# Nanobody Meets Carrier Domain: One Interface, Residue by Residue

The target is a carrier domain-containing protein from the bacterium Ereboglobus. Carrier domains are small helical proteins that ferry chemical intermediates between enzymes, usually on a flexible arm attached to a conserved serine.

Target sequence: MSPQQPDTNPSEKLSRYEPEVREAYARYCETGDVDAVQIVIIAMVREHLPKPSDAPITDEQKLVEDLGYDSLAVAEVVFAIEDTFGLRIETSEIMQISTVGSLKEFIAKKLGPKNE

The site combines an oily surface with charged edges. Leu72, Val74, Ala75, Val78 and Phe79 lie in one helical stretch, with Ile94 and Met95 in another and Val64 nearby. Around them sit the acids Asp70, Glu82, Asp83 and Glu90, the basic Arg88, and the polar Ser71, Ser92 and Thr91.

The binder is a nanobody, a single antibody domain that mostly grips through three loops, CDR1 to CDR3. Residues in both proteins are numbered sequentially along the chain, not by an antibody scheme.

Starting nanobody: QVQLQESGGGLVQAGGSLRLSCAASGSDFIILSMGWYRQAPGKEREQVAGIDLLGNTIYADSVKGRFTISRDNDTVYLQMNSLKPEDTAVYYCAAKATRRGYGGRSYTYWGQGTQVTVSS

Predicted structure:
């Protein structure tokens, strides 16, 4: 099974992000470096904060209670992740994600080795 | 577009119970919240209960303690206990959904309604 590569130019999908984020995404696309995905996920969580902030985002923070996400913000960051990584995330999976760390872990598992 | 399919209505004696269900279907949407509204003849439609993606619930005062809303993925349920003749109405499922690429916009979709009749 091929890696989950989008149909469009990687730099176009992430054009609004800092170069470090775009470079991390390119590294994932080129080599399958799942650790680089973590950089992209953090950037997307920051981009979708209901109240913009430059404060550090840590794995222990809860999307709702600590970062102020509401249902719409959760849906929007999920859509961004799906589009960027070629994933589909079910409502039942979304409802189980509570922290930044659990989101990162969930996405890494979705992008991991195929079941064969 | 989101389609809603309700079931579980019917005729029941006062003091009895019914369970309504509503399944939402559609592609390219995330269902932000689901709920139930009801309308009795000659009355305004009123919200009975709602539940969002995050598990927060609301209830009309008239049903608190008797009705319980729950959600499993894109299916919502309304357990109605201790039913009264005043609960007789058409019950409508509603879903608020956001579509990919619509910049934070959301839309409300409605089911066809299911009749609940509580006889004394």
């Amino acid at each position: 099974m091929s890696p989950q590569q989008p149909d469009t130019n990687p730099s176009e999908k992430l054009s609004r992000y800092e170069p470090e984020v775009r470079e991390a995404y390119a590294r994932y696309c080129e080599t399958g470096d799942v650790d680089a995905v973590q950089i992209v996920i953090i950037a997307m969580v920051r981009e979708h904060l209901p109240k913009p902030s430059d404060a550090p985002i840590t794995d222990e923070q809860k999307l709702v209670e600590d970062l102020g996400y509401d249902s719409l913000a959760v849906a929007e960051v999920v859509f961004a992740i799906e589009d960027t990584f070629g994933l589909r995330i079910e409502t039942s999976e979304i409802m189980q994600i509570s922290t930044v760390g659990s989101l990162k872990e969930f996405i890494a598992k979705k992008l991991g080795p195929k079941n064969e | 577009q989101v389609q809603l399919q309700e079931s579980g209505g019917g005729l029941v004696q006062a003091g009895g119970s019914l369970r309504l269900s509503c399944a939402a279907s559609g592609s390219d949407f995330i269902i932000l919240s689901m709920g139930w509204y009801r309308q009795a003849p000659g009355k305004e439609r009123e919200q009975v209960a709602g539940i969002d993606l995050l598990g927060n619930t609301i209830y009309a005062d008239s049903v608190k303690g008797r009705f319980t809303i729950s959600r499993d993925n894109d299916t919502v349920y309304l357990q109605m206990n201790s039913l009264k003749p005043e609960d007789t109405a058409v019950y409508y499922c509603a879903a608020k959904a956001t579509r990919r690429g619509y910049g934070g916009r959301s839309y409300t979709y409605w089911g066809q309604g299911t009749q609940v009749t509580v006889s004394s």

In the starting model, the nanobody's Ile30 and Leu32 (CDR1), Leu53 and Leu54 (CDR2) and Thr98 (CDR3) cover the oily surface. Arg100 in CDR3 forms a salt bridge with target Glu82, although target Arg88, with the same charge, is close by. Framework residues Arg71, Asn73 and Asp74 touch the stretch from Thr91 to Met95.

The structures and the verdicts below are all computed predictions; nothing here was measured in a laboratory. Each round starts from the current lead, the best design so far.

## Round 1: Asp28Asn, Leu53Gly, Leu54Val and Thr98Glu

Four mutations span all three loops. Asp28 only grazes target Arg88. Leu53 rests against Ile94, Leu54 against Val64, Asp70 and Val74, and Thr98 against Leu72 and Phe79.

The modelled interaction gets much weaker, so the starting design remains the current lead. The variant has no reliable predicted placement, which leaves its new contacts unknown. One likely contributor is Glu98, which would bring a negative charge to an oily patch, but the four changes can't be separated.

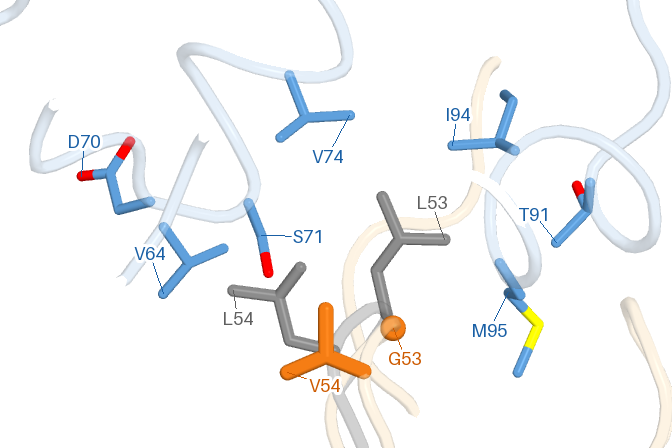
Leu54Val and Leu53Gly, with the variant laid onto the earlier design's pose: old side chains gray, new ones orange, and target residues including Val64, Asp70, Val74, Ile94 and Met95 blue. Only one of the repeated predictions is pictured each time, with dashes for its possible hydrogen bonds; some don't hold up in repeat predictions, and the text doesn't count them.

## Round 2: Arg100Ser and Gly104Ile

Both mutations are in CDR3. Arg100 packs against target Phe79 and Arg88 and makes the salt bridge with Glu82. Gly104 gives a backbone hydrogen bond to Glu76.

This pair also leaves the modelled interaction much weaker, and the lead stays put. The model offers no dependable pose to read. Serine has no charge with which to answer Glu82, a probable part of the loss, though Gly104Ile may share the blame.

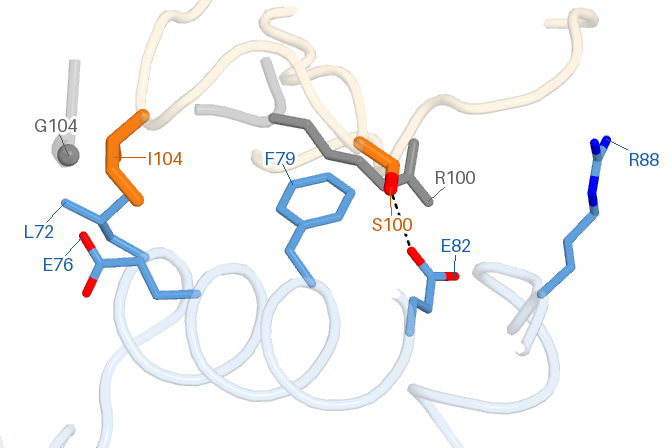
Arg100Ser and Gly104Ile, with target residues Leu72, Glu76, Phe79, Glu82 and Arg88.

## Round 3: Leu53Tyr

Here a single CDR2 residue changes. In the current lead, Leu53 packs against target Ile94.

On its own, this mutation makes the modelled interaction much weaker, so leucine stays. Where Tyr53 would settle is unclear. The likely problem is a mismatch in size and character: tyrosine is bulkier than leucine and carries a polar hydroxyl.

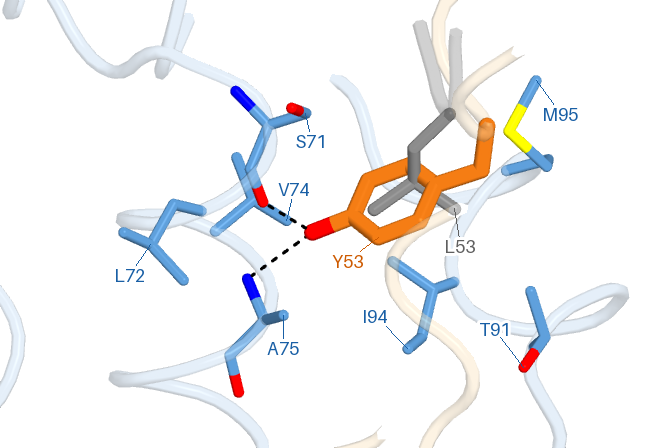
Leu53Tyr, with nearby target residues including Ser71, Val74, Thr91, Ile94 and Met95.

## Round 4: Ile30Phe, Leu32Ile, Leu53Tyr and Leu54Phe

This round alters four oily residues at once. Ile30 covers Ala75, Val78, Phe79 and Ile94 on the target, and Leu32 sits on Ser71 and Leu72. Leu53 meets Ile94, while Leu54 meets Val64, Asp70 and Val74.

The prediction is again a much weaker interaction, and none of the four is carried forward. No trustworthy contacts emerge. Leu53Tyr was already harmful alone, so it probably contributes; the added bulk of the two phenylalanines may or may not matter.

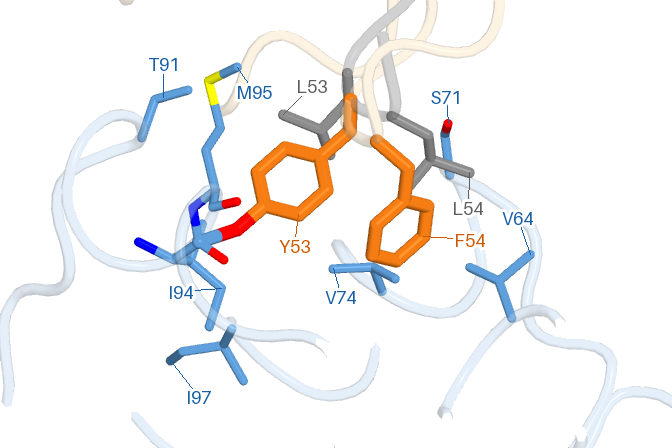
Leu53Tyr and Leu54Phe, with target residues including Val64, Ser71, Val74, Ile94 and Met95.

## Round 5: Asp52Ile and Arg100Thr

Asp52, in CDR2, just brushes target Ser71. Arg100 still holds its salt bridge with Glu82 and its packing on Phe79 and Arg88.

With both replaced, the modelled interaction becomes much weaker and the lead is unchanged. The pose is too uncertain to interpret. Threonine, like serine, is short and uncharged, so losing the partner for Glu82 is a reasonable suspicion, but Asp52Ile came along with it.

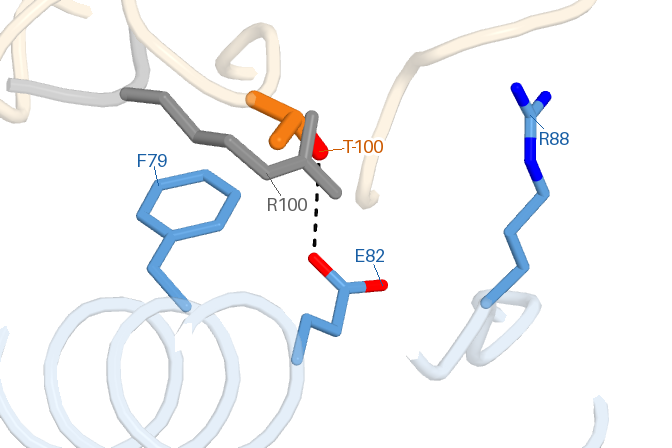
Arg100Thr, with target residues Phe79, Glu82 and Arg88.

## Round 6: Thr98Ile and Thr108Asp

Both mutations fall in CDR3. Thr98 packs against target Leu72 and Phe79, whereas Thr108 has no steady contact with the target.

This time the modelled interaction gets stronger, and the double mutant becomes the current lead. Ile98 keeps Phe79 but gives up Leu72, and Gly104's backbone hydrogen bond to Glu76 disappears. An oilier side chain beside Phe79 may explain the gain. Asp108 still touches nothing, although its share can't be ruled out.

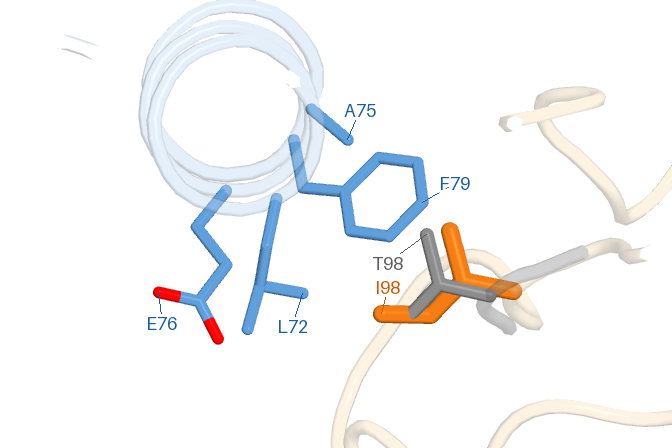
Thr98Ile, with target residues Leu72, Ala75, Glu76 and Phe79.

## Round 7: Leu53Ile and Arg100Gly

In the new lead, Leu53 packs against both Ile94 and Met95. Arg100 packs on Phe79, Glu82 and Arg88, keeps its salt bridge with Glu82, and uses its side chain to hydrogen-bond the backbone of Ile89.

The pair makes the modelled interaction much weaker, and the lead holds. No firm arrangement is predicted. Glycine has no side chain to replace any of arginine's contacts, which probably hurts. Whether isoleucine at 53 is harmful by itself remains open.

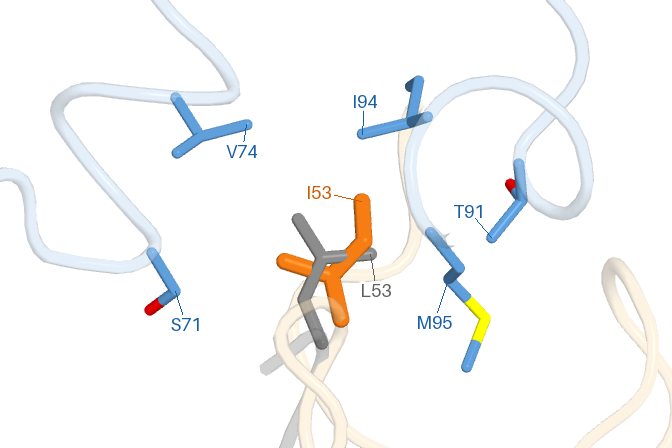
Leu53Ile, with target residues Ser71, Val74, Thr91, Ile94 and Met95.

## Round 8: Leu32Ala and Arg100Tyr

Leu32, in CDR1, covers target Ser71 and Leu72. Arg100 has the same contacts as in the previous round, centered on Glu82 and Phe79.

Much weaker is the prediction once more, and neither mutation is kept. The new contacts can't be read with confidence. Tyrosine can offer an aromatic ring to Phe79, but not a positive charge to Glu82; that is a plausible reason, alongside the smaller alanine at 32.

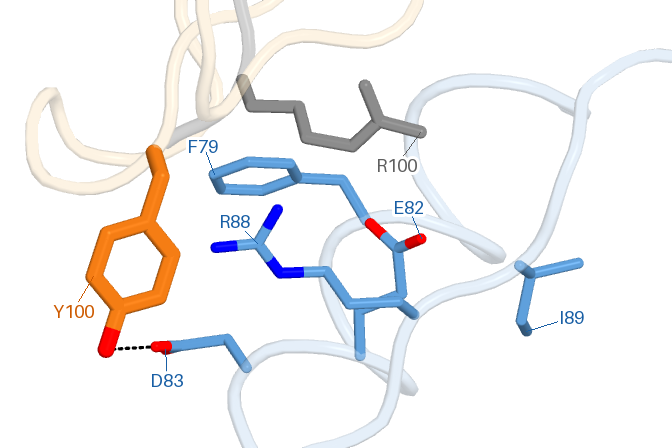
Arg100Tyr, with target residues Phe79, Glu82, Asp83, Arg88 and Ile89.

## Round 9: Asp28Gln, Leu53Ile, Leu54Gln and Arg99Ile

Asp28 grazes target Arg88, and Arg99, in CDR3, grazes Phe79. The CDR2 pair does more: Leu53 packs on Ile94 and Met95, and Leu54 on Val64, Asp70 and Ser71.

Together these four leave the modelled interaction much weaker, so the lead survives intact. The model doesn't commit to a binding pose. Glutamine is a polar substitute for an oily residue beside Val64, which may be part of the trouble, but nothing here isolates it.

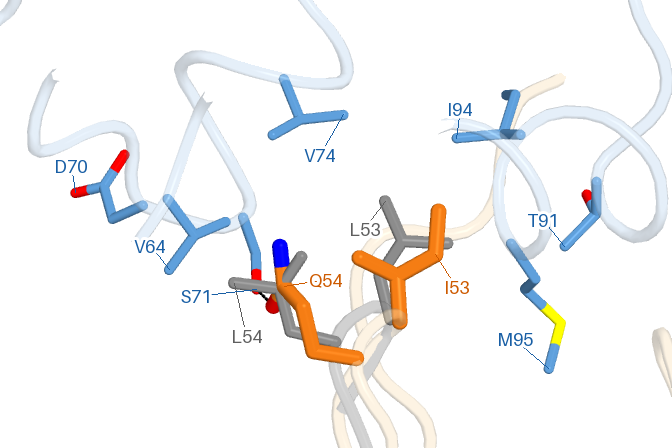
Leu54Gln and Leu53Ile, with target residues including Val64, Asp70, Ser71, Ile94 and Met95.

## Round 10: Tyr102Pro

Tyr102 is in CDR3 and makes no steady contact with the target.

The modelled interaction gets stronger with this single mutation, and Pro102 joins the lead. Yet it merely skims target Asp83, while Ile30 loses Ala75 and Arg100 loses its packing on Glu82, though not the salt bridge. The contacts don't explain the improvement.

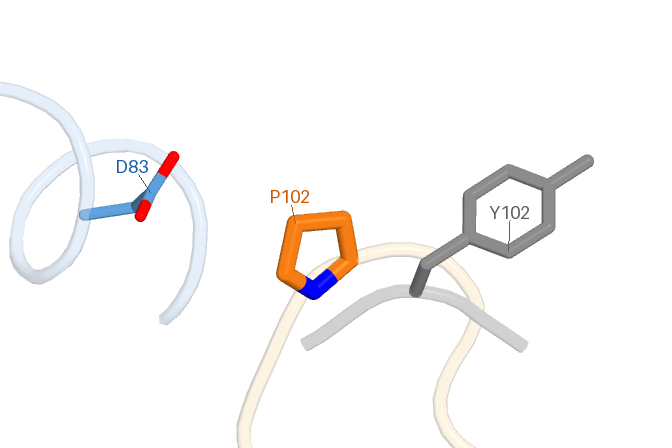
Tyr102Pro, with target residue Asp83.

## Round 11: Ser27Tyr

Ser27 lies in CDR1 and has no steady target contact in the current lead.

Replacing it leaves the modelled interaction about where it was, so serine stays. Tyr27 finds no steady contact either, and Ile30 loses its packing on Ile94. A larger aromatic side chain probably adds little where it has nothing to press against.

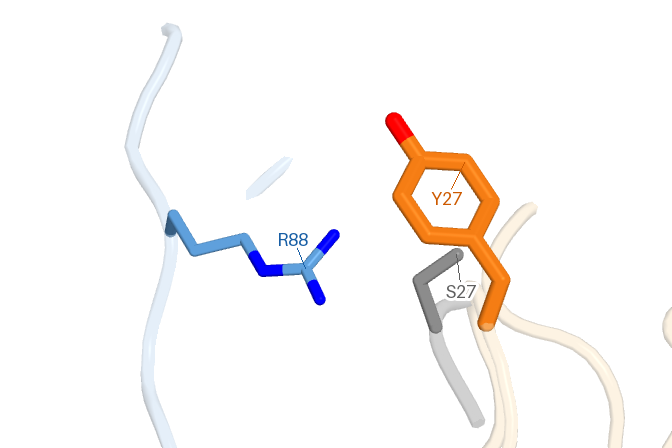
Ser27Tyr, with target residue Arg88.

## Round 12: Leu54Val

Leu54, in CDR2, packs on target Val64, Asp70 and Ser71. Valine has appeared here before, among the four mutations of Round 1.

Alone, and in the newer lead, it makes the modelled interaction stronger and is carried forward. Val54 keeps Val64 and forms a backbone hydrogen bond to Ser71, while neighboring Leu53 now packs on Ser71 and Val74 as well. The smaller side chain may let this loop sit closer. The failure in Round 1 therefore probably owes more to the other changes, though the background also differed.

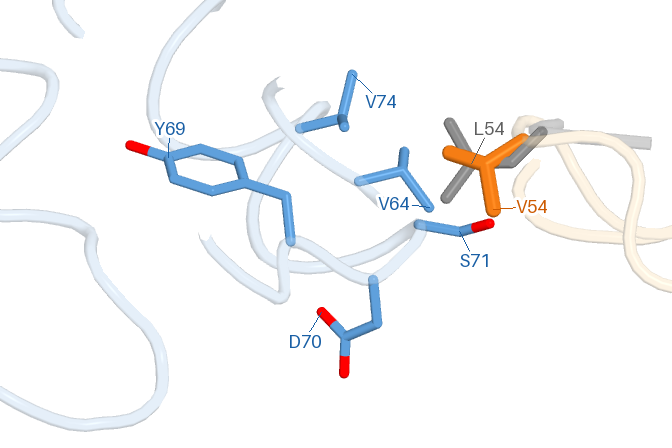
Leu54Val, with target residues Val64, Tyr69, Asp70, Ser71 and Val74.

## Round 13: Leu32Met, Asp52Lys, Leu53Asp and Arg100His

Three of these residues now meet target Ser71. Leu32 packs on it, Asp52 both packs and hydrogen-bonds, and Leu53 adds a backbone hydrogen bond while also packing on Val74. Arg100 pairs with Glu82, packs on Phe79 and Arg88, and hydrogen-bonds the backbone of Ile89.

The four together make the modelled interaction much weaker, and the lead is retained. No clear set of new contacts results. Asp53 would set a negative charge against an oily surface, a likely handicap, but it is only one of four changes.

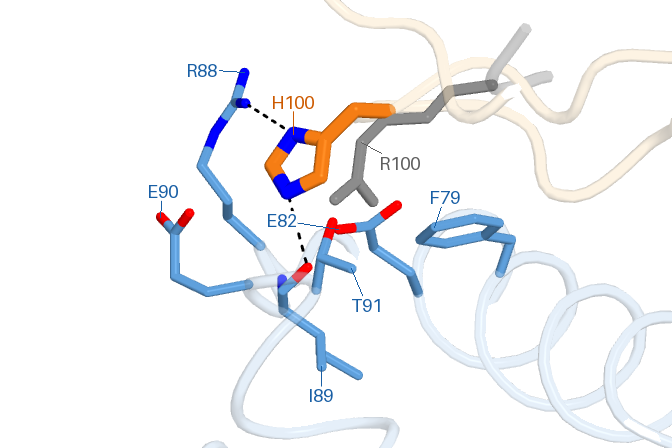
Arg100His, with target residues including Phe79, Glu82, Arg88, Ile89 and Glu90.

## Round 14: Lys96Glu

Lys96 belongs to CDR3 but has no steady contact with the target. The mutation reverses its charge.

The modelled interaction stays essentially level, so lysine remains. Glu96 is equally out of reach, which probably explains why the reversal matters so little. Asp52 does lose its hydrogen bond to Ser71 in this model.

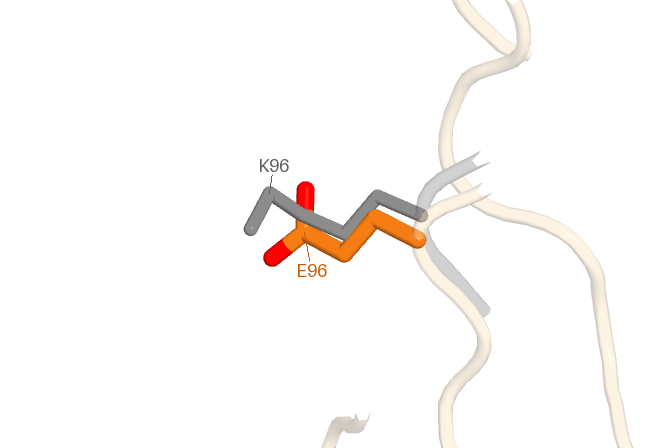
Lys96Glu, with no target residue close enough to be drawn.

## Round 15: Asn56Arg

Asn56, toward the end of CDR2, makes no steady target contact.

Arginine here brings no real change in the modelled interaction, and the lead keeps asparagine. Arg56 reaches Val64, Tyr69 and Asp70, but only lightly. Its positive charge should suit Asp70, though so slight a touch may be worth little.

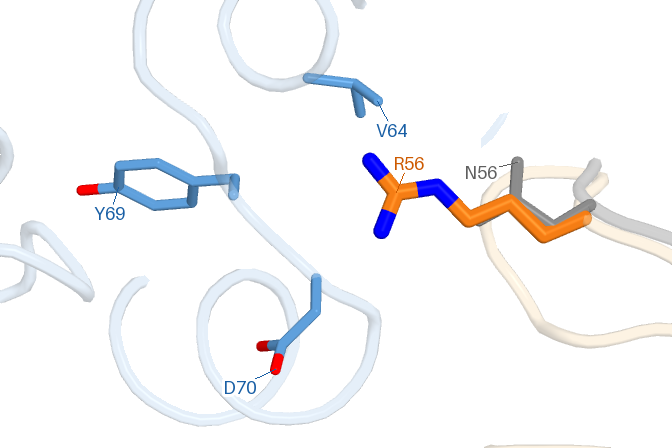
Asn56Arg, with target residues Val64, Tyr69 and Asp70.

## Round 16: Leu32Tyr, Leu53Tyr, Arg100Tyr and Gly101Ser

Leu32 packs on target Ser71. Leu53 packs on Ser71 and Val74 and hydrogen-bonds Ser71 through its backbone. Arg100 holds Glu82, Phe79, Arg88 and the backbone of Ile89, and Gly101 grazes Phe79.

The result is a much weaker modelled interaction, and the lead doesn't change. Here the new contacts are visible, and many are oily: Tyr32 covers Ser71, Leu72 and Ala75, while Tyr53 covers Val74, Ala75, Thr91 and Ile94. But Tyr100 has only a hydrogen bond to Glu82 in place of the salt bridge, and residues 53 and 54 lose their backbone bonds to Ser71. Extra packing apparently doesn't make up for such losses.

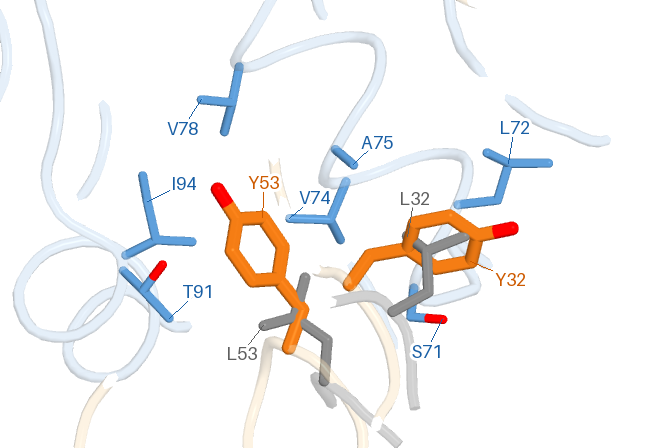
Leu53Tyr and Leu32Tyr, with target residues including Ser71, Leu72, Val74, Ala75 and Ile94.

## Round 17: Met34Leu, Gly55Leu, Asn56Arg and Thr57Ile

Met34 is in CDR1 and the other three are in CDR2. None has a steady target contact in the current lead.

The modelled interaction gets stronger, and all four mutations enter the lead. Leu55 now packs on Met95, and Ser27 gains a backbone hydrogen bond to Arg88. Arg56 makes the same light touches as it did alone, when it changed little. The new oily contact from Leu55 is thus a likely contributor, but it hasn't been isolated.

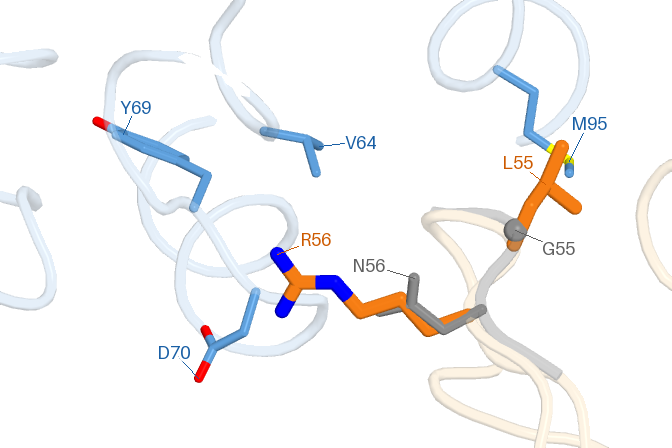
Asn56Arg and Gly55Leu, with target residues Val64, Tyr69, Asp70 and Met95.

## Round 18: Ile30Met

Ile30, in CDR1, packs on target Ala75, Val78 and Phe79.

The swap makes next to no difference to the modelled interaction, so isoleucine stays. Met30 keeps all three contacts and adds Ile94. Elsewhere, Leu53 and Leu55 lose Met95, and Arg100 loses a salt bridge with Glu90. Both side chains are oily and similar in size, which may be why the swap is so nearly neutral.

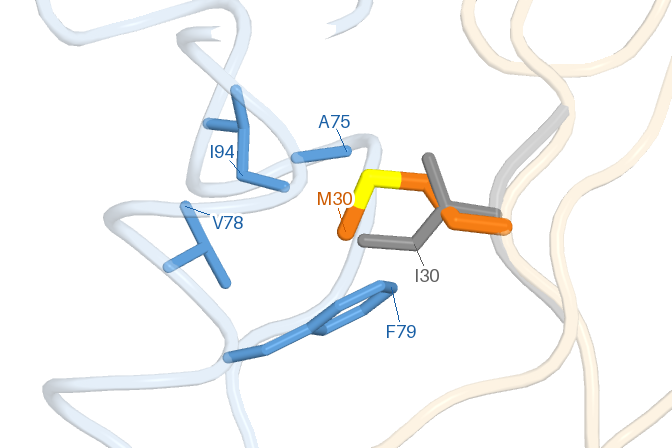
Ile30Met, with target residues Ala75, Val78, Phe79 and Ile94.

## The best design

The overall best is the lead from Round 17. It carries Met34Leu, Leu54Val, Gly55Leu, Asn56Arg, Thr57Ile, Thr98Ile, Tyr102Pro and Thr108Asp, and its predicted interaction is much stronger than that of the starting design.

Final nanobody: QVQLQESGGGLVQAGGSLRLSCAASGSDFIILSLGWYRQAPGKEREQVAGIDLVLRIIYADSVKGRFTISRDNDTVYLQMNSLKPEDTAVYYCAAKAIRRGPGGRSYDYWGQGTQVTVSS

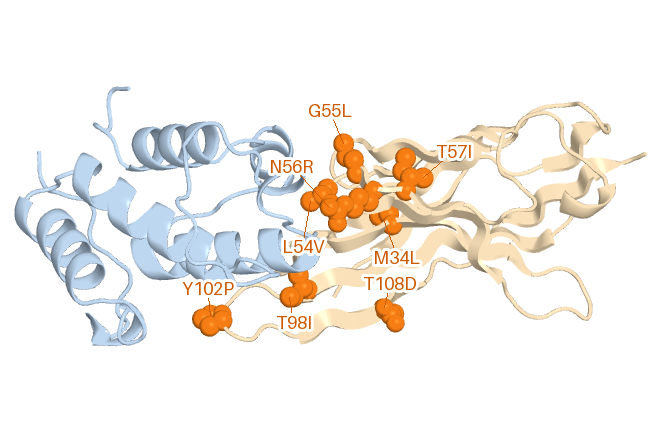
The whole final complex, with the target in pale blue, the binder in pale orange, and the side chains that differ from the start as orange spheres.

## What this target wants from a binder

The predictions favor an oily surface with a positive charge at its edge. Position 100 should stay arginine, which pairs with target Glu82 and, in the final model, Glu90. Serine, threonine, glycine, tyrosine and histidine all coincided with large losses there, though always alongside other mutations.

Leucine is the safest choice at position 53. Tyrosine is harmful alone; glycine, isoleucine and aspartate appeared only in losing combinations. Next door, position 54 favors a small oily valine, which also brings a backbone hydrogen bond to Ser71. Phenylalanine and glutamine fared badly there, but only in company.

Position 30 needs an oily side chain for Ala75, Val78 and Phe79, and isoleucine and methionine serve about equally. Isoleucine at 98 suits Phe79, and leucine at 55 probably helps by covering Met95, although both arrived with other changes. Leu32 and Asp52, which both meet Ser71, are best left alone: every replacement came in a losing group, so their own importance is unsettled.

What to avoid is giving up Arg100's charge, placing acidic groups against the oily patch, or assuming that more aromatic packing means a better fit. Changes far from the target, as at positions 27 and 96, did little. Tyr102Pro is the reminder to stay humble: it helped in the predictions, and its contacts don't say why.